# Fitting a nanobody to MraZ

A protein surface that mixes greasy and charged side chains asks two things of a binder: cover the hydrocarbon closely, and give any buried polar group a partner. The bacterial transcriptional regulator MraZ poses this problem at a site where a helix bearing valines, leucine and acidic residues lies near aromatic strands and polar loops.

The target sequence is: MLMSGSENNAPVYYNSLYRHGVDDKRRLQIPAKWRSASEEAFTVILWPNGARRDAYLLVLPPEPMQALIAKLKSMPYSDPTADSLRRLLGKKSDQVSVDKSGRICLPEMITKAAGIEKEAVLVGSWDRFEIWNPERYEQASVVDDALAAEAFKLI

The starting nanobody (VHH) is: QVQLQESGGGLVQAGGSLRLSCAASGRTDGINVIGWFRQAPGTEREFVAAIDPGDGSTYYADSVKGRFTISIDKAKNTVYLQMNSLKPEDTAVYYCAARVTDSLGYRSYYWGQGTQVTVSS

Structure prediction before any mutation:
Amino acid sequence: MLMSGSENNAPVYYNSLYRHGVDDKRRLQIPAKWRSASEEAFTVILWPNGARRDAYLLVLPPEPMQALIAKLKSMPYSDPTADSLRRLLGKKSDQVSVDKSGRICLPEMITKAAGIEKEAVLVGSWDRFEIWNPERYEQASVVDDALAAEAFKLI
Amino acid sequence: QVQLQESGGGLVQAGGSLRLSCAASGRTDGINVIGWFRQAPGTEREFVAAIDPGDGSTYYADSVKGRFTISIDKAKNTVYLQMNSLKPEDTAVYYCAARVTDSLGYRSYYWGQGTQVTVSS
Repeated sequence: MLMSGSENNAPVYYNSLYRHGVDDKRRLQIPAKWRSASEEAFTVILWPNGARRDAYLLVLPPEPMQALIAKLKSMPYSDPTADSLRRLLGKKSDQVSVDKSGRICLPEMITKAAGIEKEAVLVGSWDRFEIWNPERYEQASVVDDALAAEAFKLI
Repeated sequence: QVQLQESGGGLVQAGGSLRLSCAASGRTDGINVIGWFRQAPGTEREFVAAIDPGDGSTYYADSVKGRFTISIDKAKNTVYLQMNSLKPEDTAVYYCAARVTDSLGYRSYYWGQGTQVTVSS
């Protein structure tokens, strides 16, 4: 398969960690390296369903979002994970677009539920990213860092 | 969603033993790591011990190796931390924490409220 003519549509990789302020209108700067020339919308999801003190915003570009929908369609209607996800996508998600200044406007209800007020941590996860309350992120990173240190001992 | 409840903390003399429990409830089938972290006043929260419920692998911080043992009773969805040869520097609030990775690869993190362990000299 030829891969010609697609240089301006190169896939966006979400790497690194950024800390940015959130202004009074809930606008948050998106790193330039994370912005696509095609100006596609992101789906912002309060994750996970039902969490209150440990929730964050999961942010999916269109391709990972399409993959999630495809997976959901392949699952039995009675599957508890599929049911939980359908409810989450129906009630606790929204689409946002990057504005001309490179910012997105965070949806009010799910942003408040994620505990995001004046500051946010943006964490890349290759094909997607996450937006966190800073204190919640520090606690989650303690868990992840401990497990990563043990995993690397096996290499 | 997962809820974690710690118990078993208290006051104990140096050299003594204490057993902490962490009862997990809710959607526990996705937990891929569960364990214990501790925080003394004025310090960062630090890793103590963890277990993978799937294969039983255990992990320990160097400061507790040989003295603490983590175990799980899967029938009760309860994780235990047996703490032997306790030292005053083990004094901290001990938190149970779990990481869930669902079938789609998305992670979520759950913490208990903490239980105080005080080791007197």

Residues are numbered sequentially along each chain, not by an antibody scheme. All structures and binding changes here are computed, and none has been confirmed by measurement. Each trial alters the running best, initially the starting nanobody, and is compared with it.

## Trial 1: R27H/S103N/Y109W

Binder R27 in CDR1 grazes target T81, while S103 in CDR3 has no steady partner. Y109, also in CDR3, rests against target W132, A140, V143 and D144 and hydrogen-bonds to D144. With all three replaced, predicted affinity worsens.

No reliable pose emerges. Tryptophan is bulkier than tyrosine and lacks its hydroxyl, but the loss cannot be assigned to any one change.

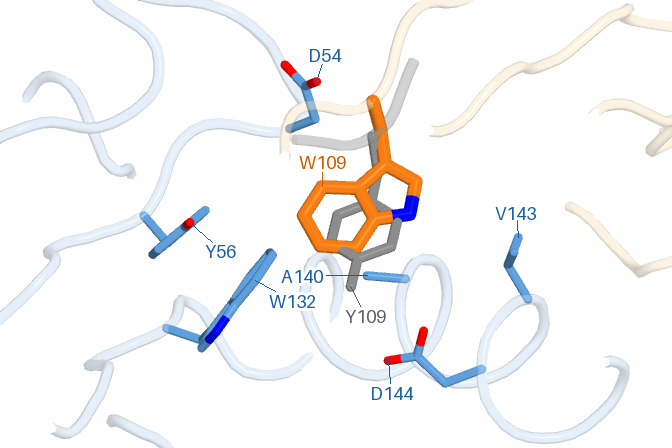
Y109W near target W132, A140, V143 and D144, with the old side chain gray, the new one orange and target residues blue. Each close-up shows one of several predicted models, with close polar atoms joined by dashes; the text follows the consensus of the predictions, so the two can differ.

## Trial 2: R99T

Binder R99 in CDR3 forms a salt bridge with target D144 and leans on L147. With R99T applied, computed binding is reduced.

The binder's placement becomes uncertain. Threonine is short and neutral, so it probably leaves the aspartate without a compensating charge.

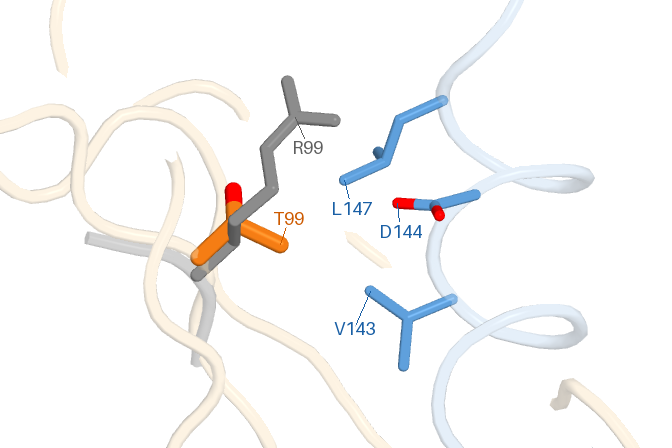
R99T beside target V143, D144 and L147.

## Trial 3: V33L

Binder V33 in CDR1 touches L147 on the target helix. If leucine is put here, the target is predicted to find the nanobody a looser partner.

There is no dependable pose to explain why, though extra hydrocarbon alone seems insufficient. The starting design remains the running best.

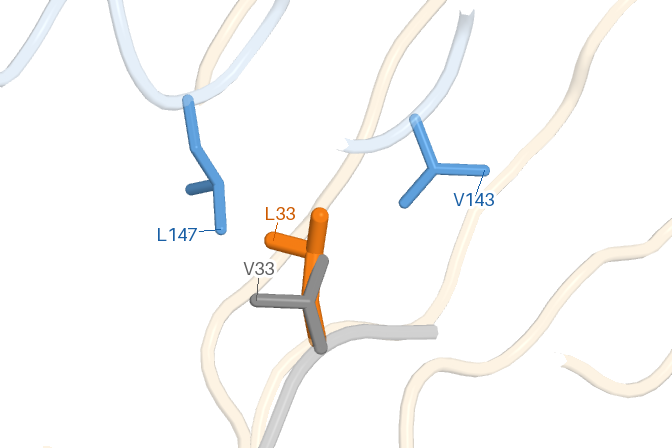
V33L beside target V143 and L147.

## Trial 4: Y59R

Binder Y59 in CDR2 lies against target E150. Y59R probably leaves the nanobody binding more tightly, according to the prediction.

Arginine forms a salt bridge with E150, while binder Q1 loses its contact with target G50. A positive group plausibly suits the glutamate better than a neutral ring does. Y59R is carried forward.

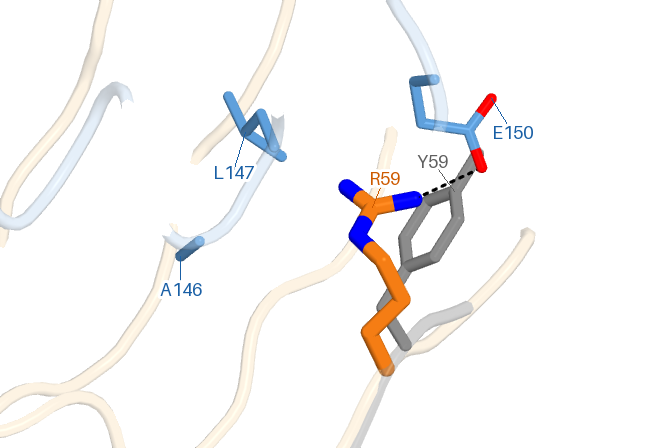
Y59R beside target A146, L147 and E150.

## Trial 5: R107A

Binder R107 in CDR3 hydrogen-bonds through its backbone to target Y56 and forms a salt bridge with E130. Where alanine replaces it, predicted affinity drops sharply.

The model settles on no clear pose. Losing the salt bridge may be costly in this version of the loop, and the change is discarded.

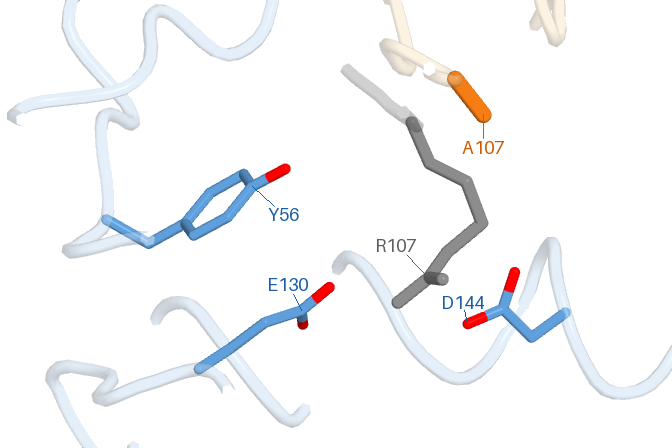
R107A near target Y56, E130 and D144.

## Trial 6: R107Y

The same arginine, paired with target E130 and backbone-bonded to Y56, now becomes tyrosine. Modelled affinity for the target worsens.

Again the pose is unresolved. A large neutral side chain apparently cannot stand in for arginine here, so R107 stays.

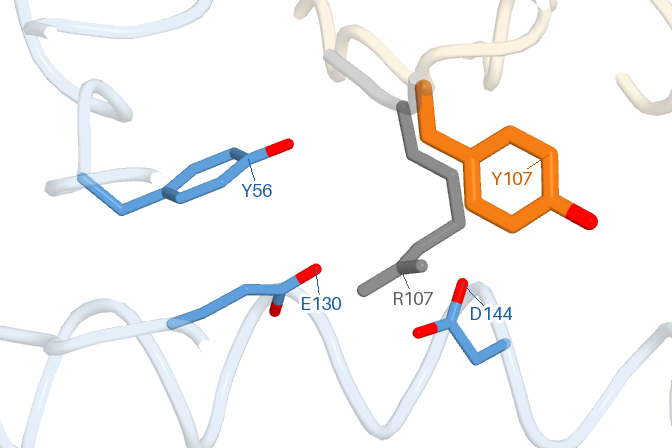
R107Y near target Y56, E130 and D144.

## Trial 7: R99K/D102N/R107A

Three CDR3 residues change together: R99, which meets target D144 and L147; D102, which brushes W47; and R107, which engages Y56 and E130. With this set applied, predicted binding is greatly enhanced, and all three changes are carried forward.

K99 retains the D144 salt bridge and lies against target V143. N102 still only brushes W47, and A107 keeps the backbone bond to Y56 but gives up E130. Binder G105 gains a backbone hydrogen bond to target R128, while Y106 loses its own bond to R128 and reaches L60.

The loop may have reseated, but no single change can take the credit. R107A alone was strongly unfavorable, so a substitution's effect can depend on its neighbors.

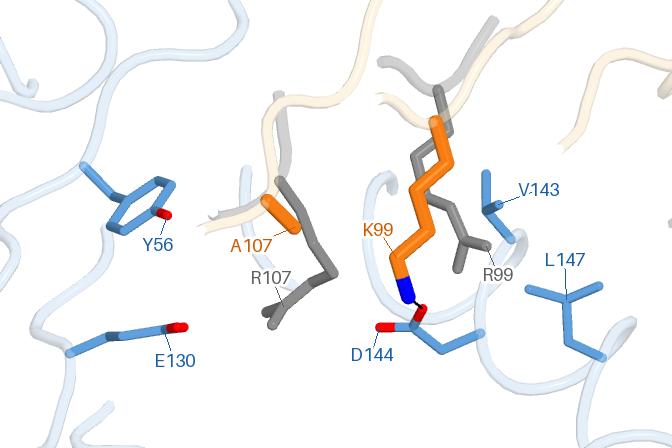
R99K and R107A with target Y56, E130, V143, D144 and L147.

## Trial 8: V33F

Binder V33 still touches only target L147. If phenylalanine is introduced, the target is expected to find the nanobody a tighter partner.

The ring spans target V143, A146 and L147. Its broad face probably covers this nonpolar stretch in a way that valine cannot and that leucine, tried in an earlier background, did not. V33F joins the running best.

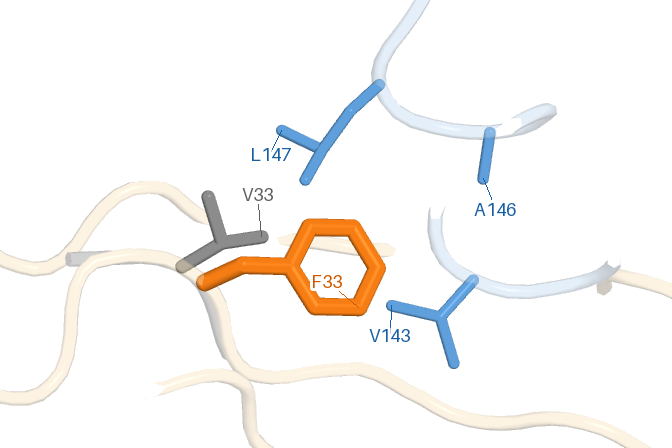
V33F beside target V143, A146 and L147.

## Trial 9: S103E

Binder S103 in CDR3 makes only glancing contact with target K71. In the model, S103E leaves the nanobody binding about as tightly as before.

The glutamate forms a salt bridge with K71, but binder E44 now lies near the like-charged target E138. That repulsion, or the cost of shedding water from the new pair, may offset the gain. S103 stays.

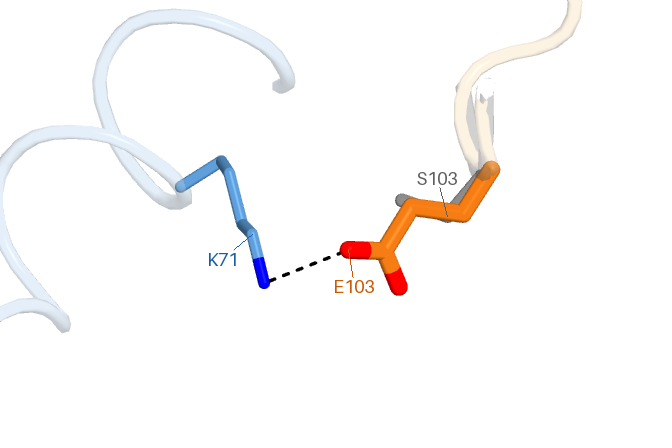
S103E beside target K71.

## Trial 10: L104I

Binder L104 in CDR3 nestles against L68 and K71 on a target helix. Where L104I is made, computed affinity falls steeply.

Isoleucine touches target W47 and K71 but leaves L68, and the bond from binder G105 to target R128 disappears. Moving the branch next to the backbone probably disturbs the loop's fit, even though the side chain is no larger. Leucine is retained.

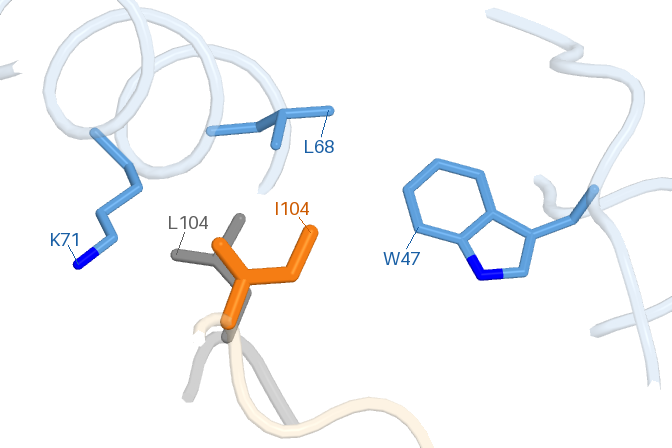
L104I with target W47, L68 and K71, the old binder laid onto the new pose.

## Trial 11: K99T

Binder K99 lies along target V143 and pairs with D144. With threonine in its place, predicted affinity worsens greatly.

T99 only skims V143 and L147, and the salt bridge is gone. Other contacts rearrange, including loss of the bond from binder G105 to target R128. Threonine has now fared poorly against both arginine and lysine, suggesting a need for reach and positive charge. K99 stays.

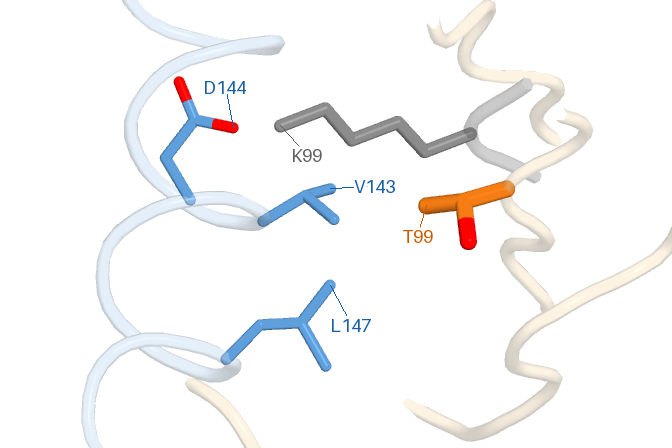
K99T beside target V143, D144 and L147.

## Trial 12: Y109D

Binder Y109 sits among target W132, A140, V143 and D144, hydrogen-bonding to the last. With Y109D applied, binding is predicted to be much reduced.

No trustworthy pose is found. Aspartate removes the ring and would bring a negative charge near D144, and either could explain the loss. Tyrosine is kept.

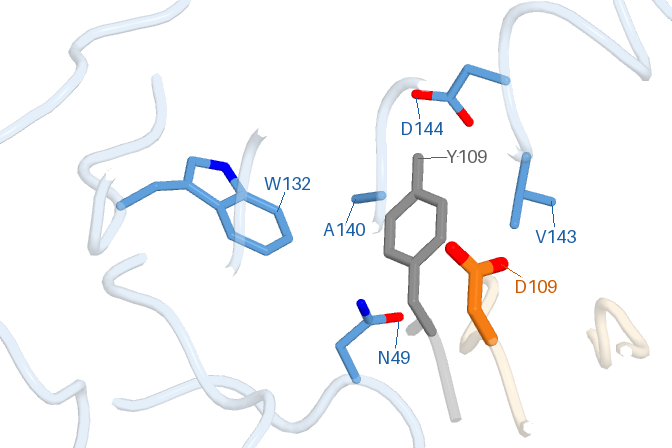
Y109D near target N49, W132, A140, V143 and D144.

## Trial 13: A107Y

Binder A107 engages target Y56 through its backbone. If tyrosine is built in here, the target is predicted to find the nanobody a far looser partner.

Y107 keeps that bond and adds a backbone bond to target W47 and a hydrogen bond to E130, yet binder G105 loses its bond to R128. Accommodating the ring may displace the loop, so new bonds need not mean a better fit. Tyrosine is unfavorable in both backgrounds tried, and alanine remains.

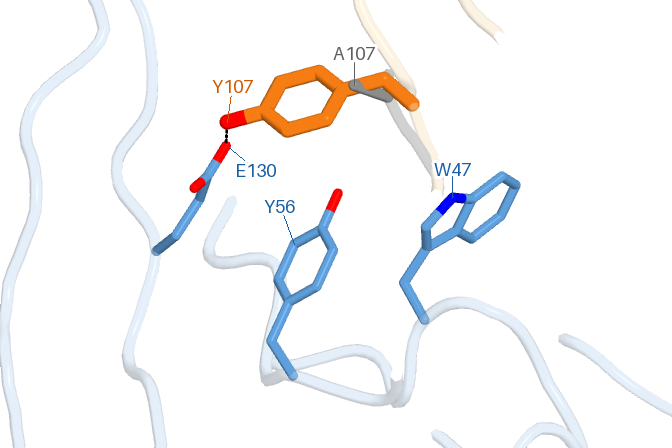
A107Y with target W47, Y56 and E130.

## Trial 14: P53A

Binder P53 in CDR2 makes no lasting contact with the target. The prediction is that P53A leaves the nanobody binding more tightly.

Alanine has no steady partner either. However, binder L104 and A107 gain backbone bonds to target R128 and W47, respectively, while Q1 loses a bond to the backbone of target N49. Releasing proline's constraint might help the loops settle, but local contacts do not explain the result. P53A is carried forward.

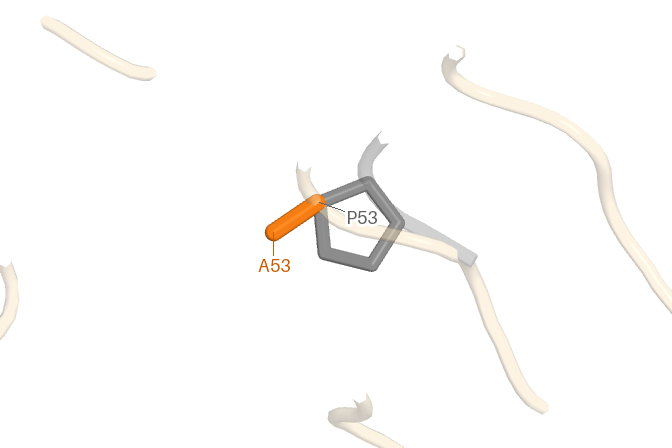
P53A, with no target residue close enough to be drawn.

## Trial 15: Y106I

Binder Y106 in CDR3 lies against target W47, L58 and R128. Where Y106I is made, predicted affinity is roughly preserved.

Isoleucine keeps W47 and L58 but not R128. Binder A107 loses its bond to W47, while R59 gains one to the backbone of target A146. Covering the hydrophobic strand residues seems to matter more than having a ring. The running best keeps Y106.

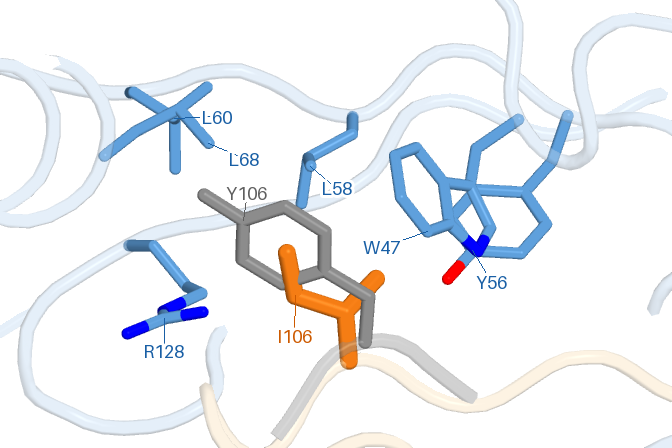
Y106I among target W47, Y56, L58, L60, L68 and R128.

## Trial 16: F33I

Binder F33 now covers target V143 and L147. On its replacement with isoleucine, computed affinity worsens markedly.

I33 reaches only L147, and binder L104 and A107 lose their backbone bonds to target R128 and W47. Of the four side chains tried here, only phenylalanine is seen to span the patch, which may also steady CDR3. It stays.

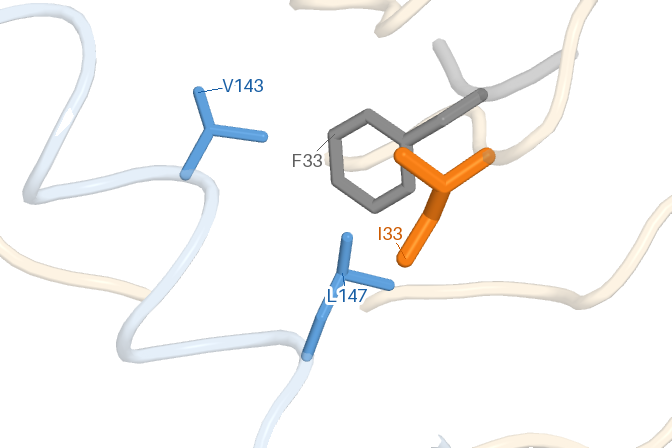
F33I beside target V143 and L147.

## Trial 17: S108V

Binder S108 in CDR3 hydrogen-bonds to target W47 and touches P48. With S108V applied, modelled binding is strongly reduced.

Valine contacts target N49 instead, and binder G105 and A107 lose their backbone bonds to R128 and W47. Binder D52 also comes near the like-charged target E150. This spot probably needs serine's small size, its hydroxyl or both, and S108 is kept.

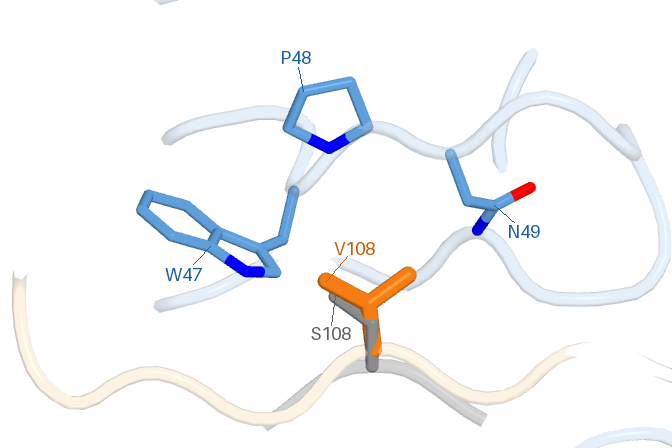
S108V beside target W47, P48 and N49.

## Trial 18: A97R

Binder A97, at the base of CDR3, lightly touches target V143. If arginine is placed here, the target is expected to find the nanobody a much looser partner.

R97 forms a salt bridge with target D54 and presses against V143. However, binder F37, Y109 and W111 lose their packing against target A146, D144 and V143, respectively. The long side chain probably wedges the helix away from these aromatics, costing more than the charge pair returns. Alanine stays.

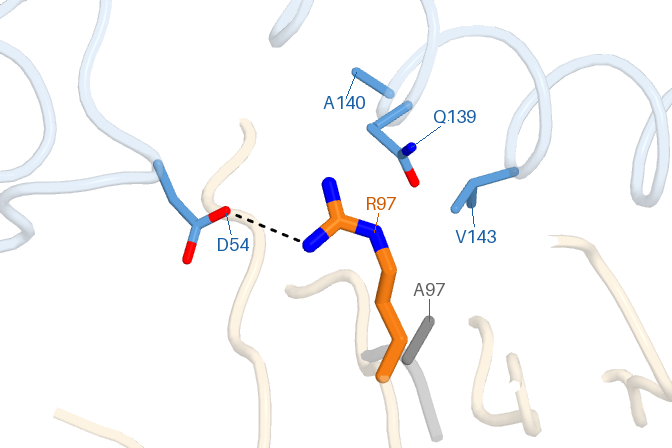
A97R with target D54, Q139, A140 and V143.

## The resulting design

The overall best is the design from trial 14, carrying V33F/P53A/Y59R/R99K/D102N/R107A. It is predicted to bind far better than the starting nanobody, with a confidently modelled interface.

Its sequence is: QVQLQESGGGLVQAGGSLRLSCAASGRTDGINFIGWFRQAPGTEREFVAAIDAGDGSTRYADSVKGRFTISIDKAKNTVYLQMNSLKPEDTAVYYCAAKVTNSLGYASYYWGQGTQVTVSS

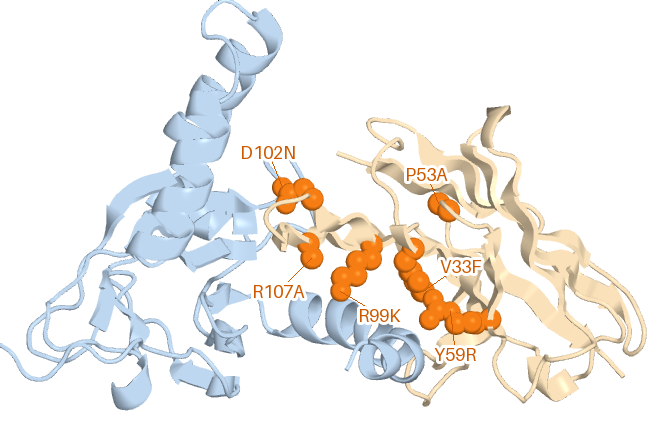
The final complex, with the target pale blue, the binder pale orange and side chains that differ from the start shown as orange spheres.

## What MraZ asks of a binder

The predictions favor aromatic cover for the target helix from Q139 to L147, supplied by binder F33, F37, F47, Y109 and W111. Target D144 is best served by a long, positive side chain at binder position 99 and a hydrogen bond from Y109. Arginine is favored at position 59, although its salt bridge to target E150 does not persist in the final model.

Within CDR3, the models favor leucine at 104 against target L68 and K71, tyrosine or isoleucine at 106 against W47 and L58, and serine at 108 beside W47 and P48. These probably position the loop's backbone to bond with target W47, Y56 and R128. Alanine suits 107 in the company of K99 and N102, and it is also preferred at 53, away from the interface.

The predictions disfavor branched aliphatic residues at 33, threonine at 99, isoleucine at 104, valine at 108, aspartate at 109, and the bulk of arginine at 97 or tyrosine at 107. An added salt bridge or hydrogen bond appears worthwhile only when the surrounding fit survives.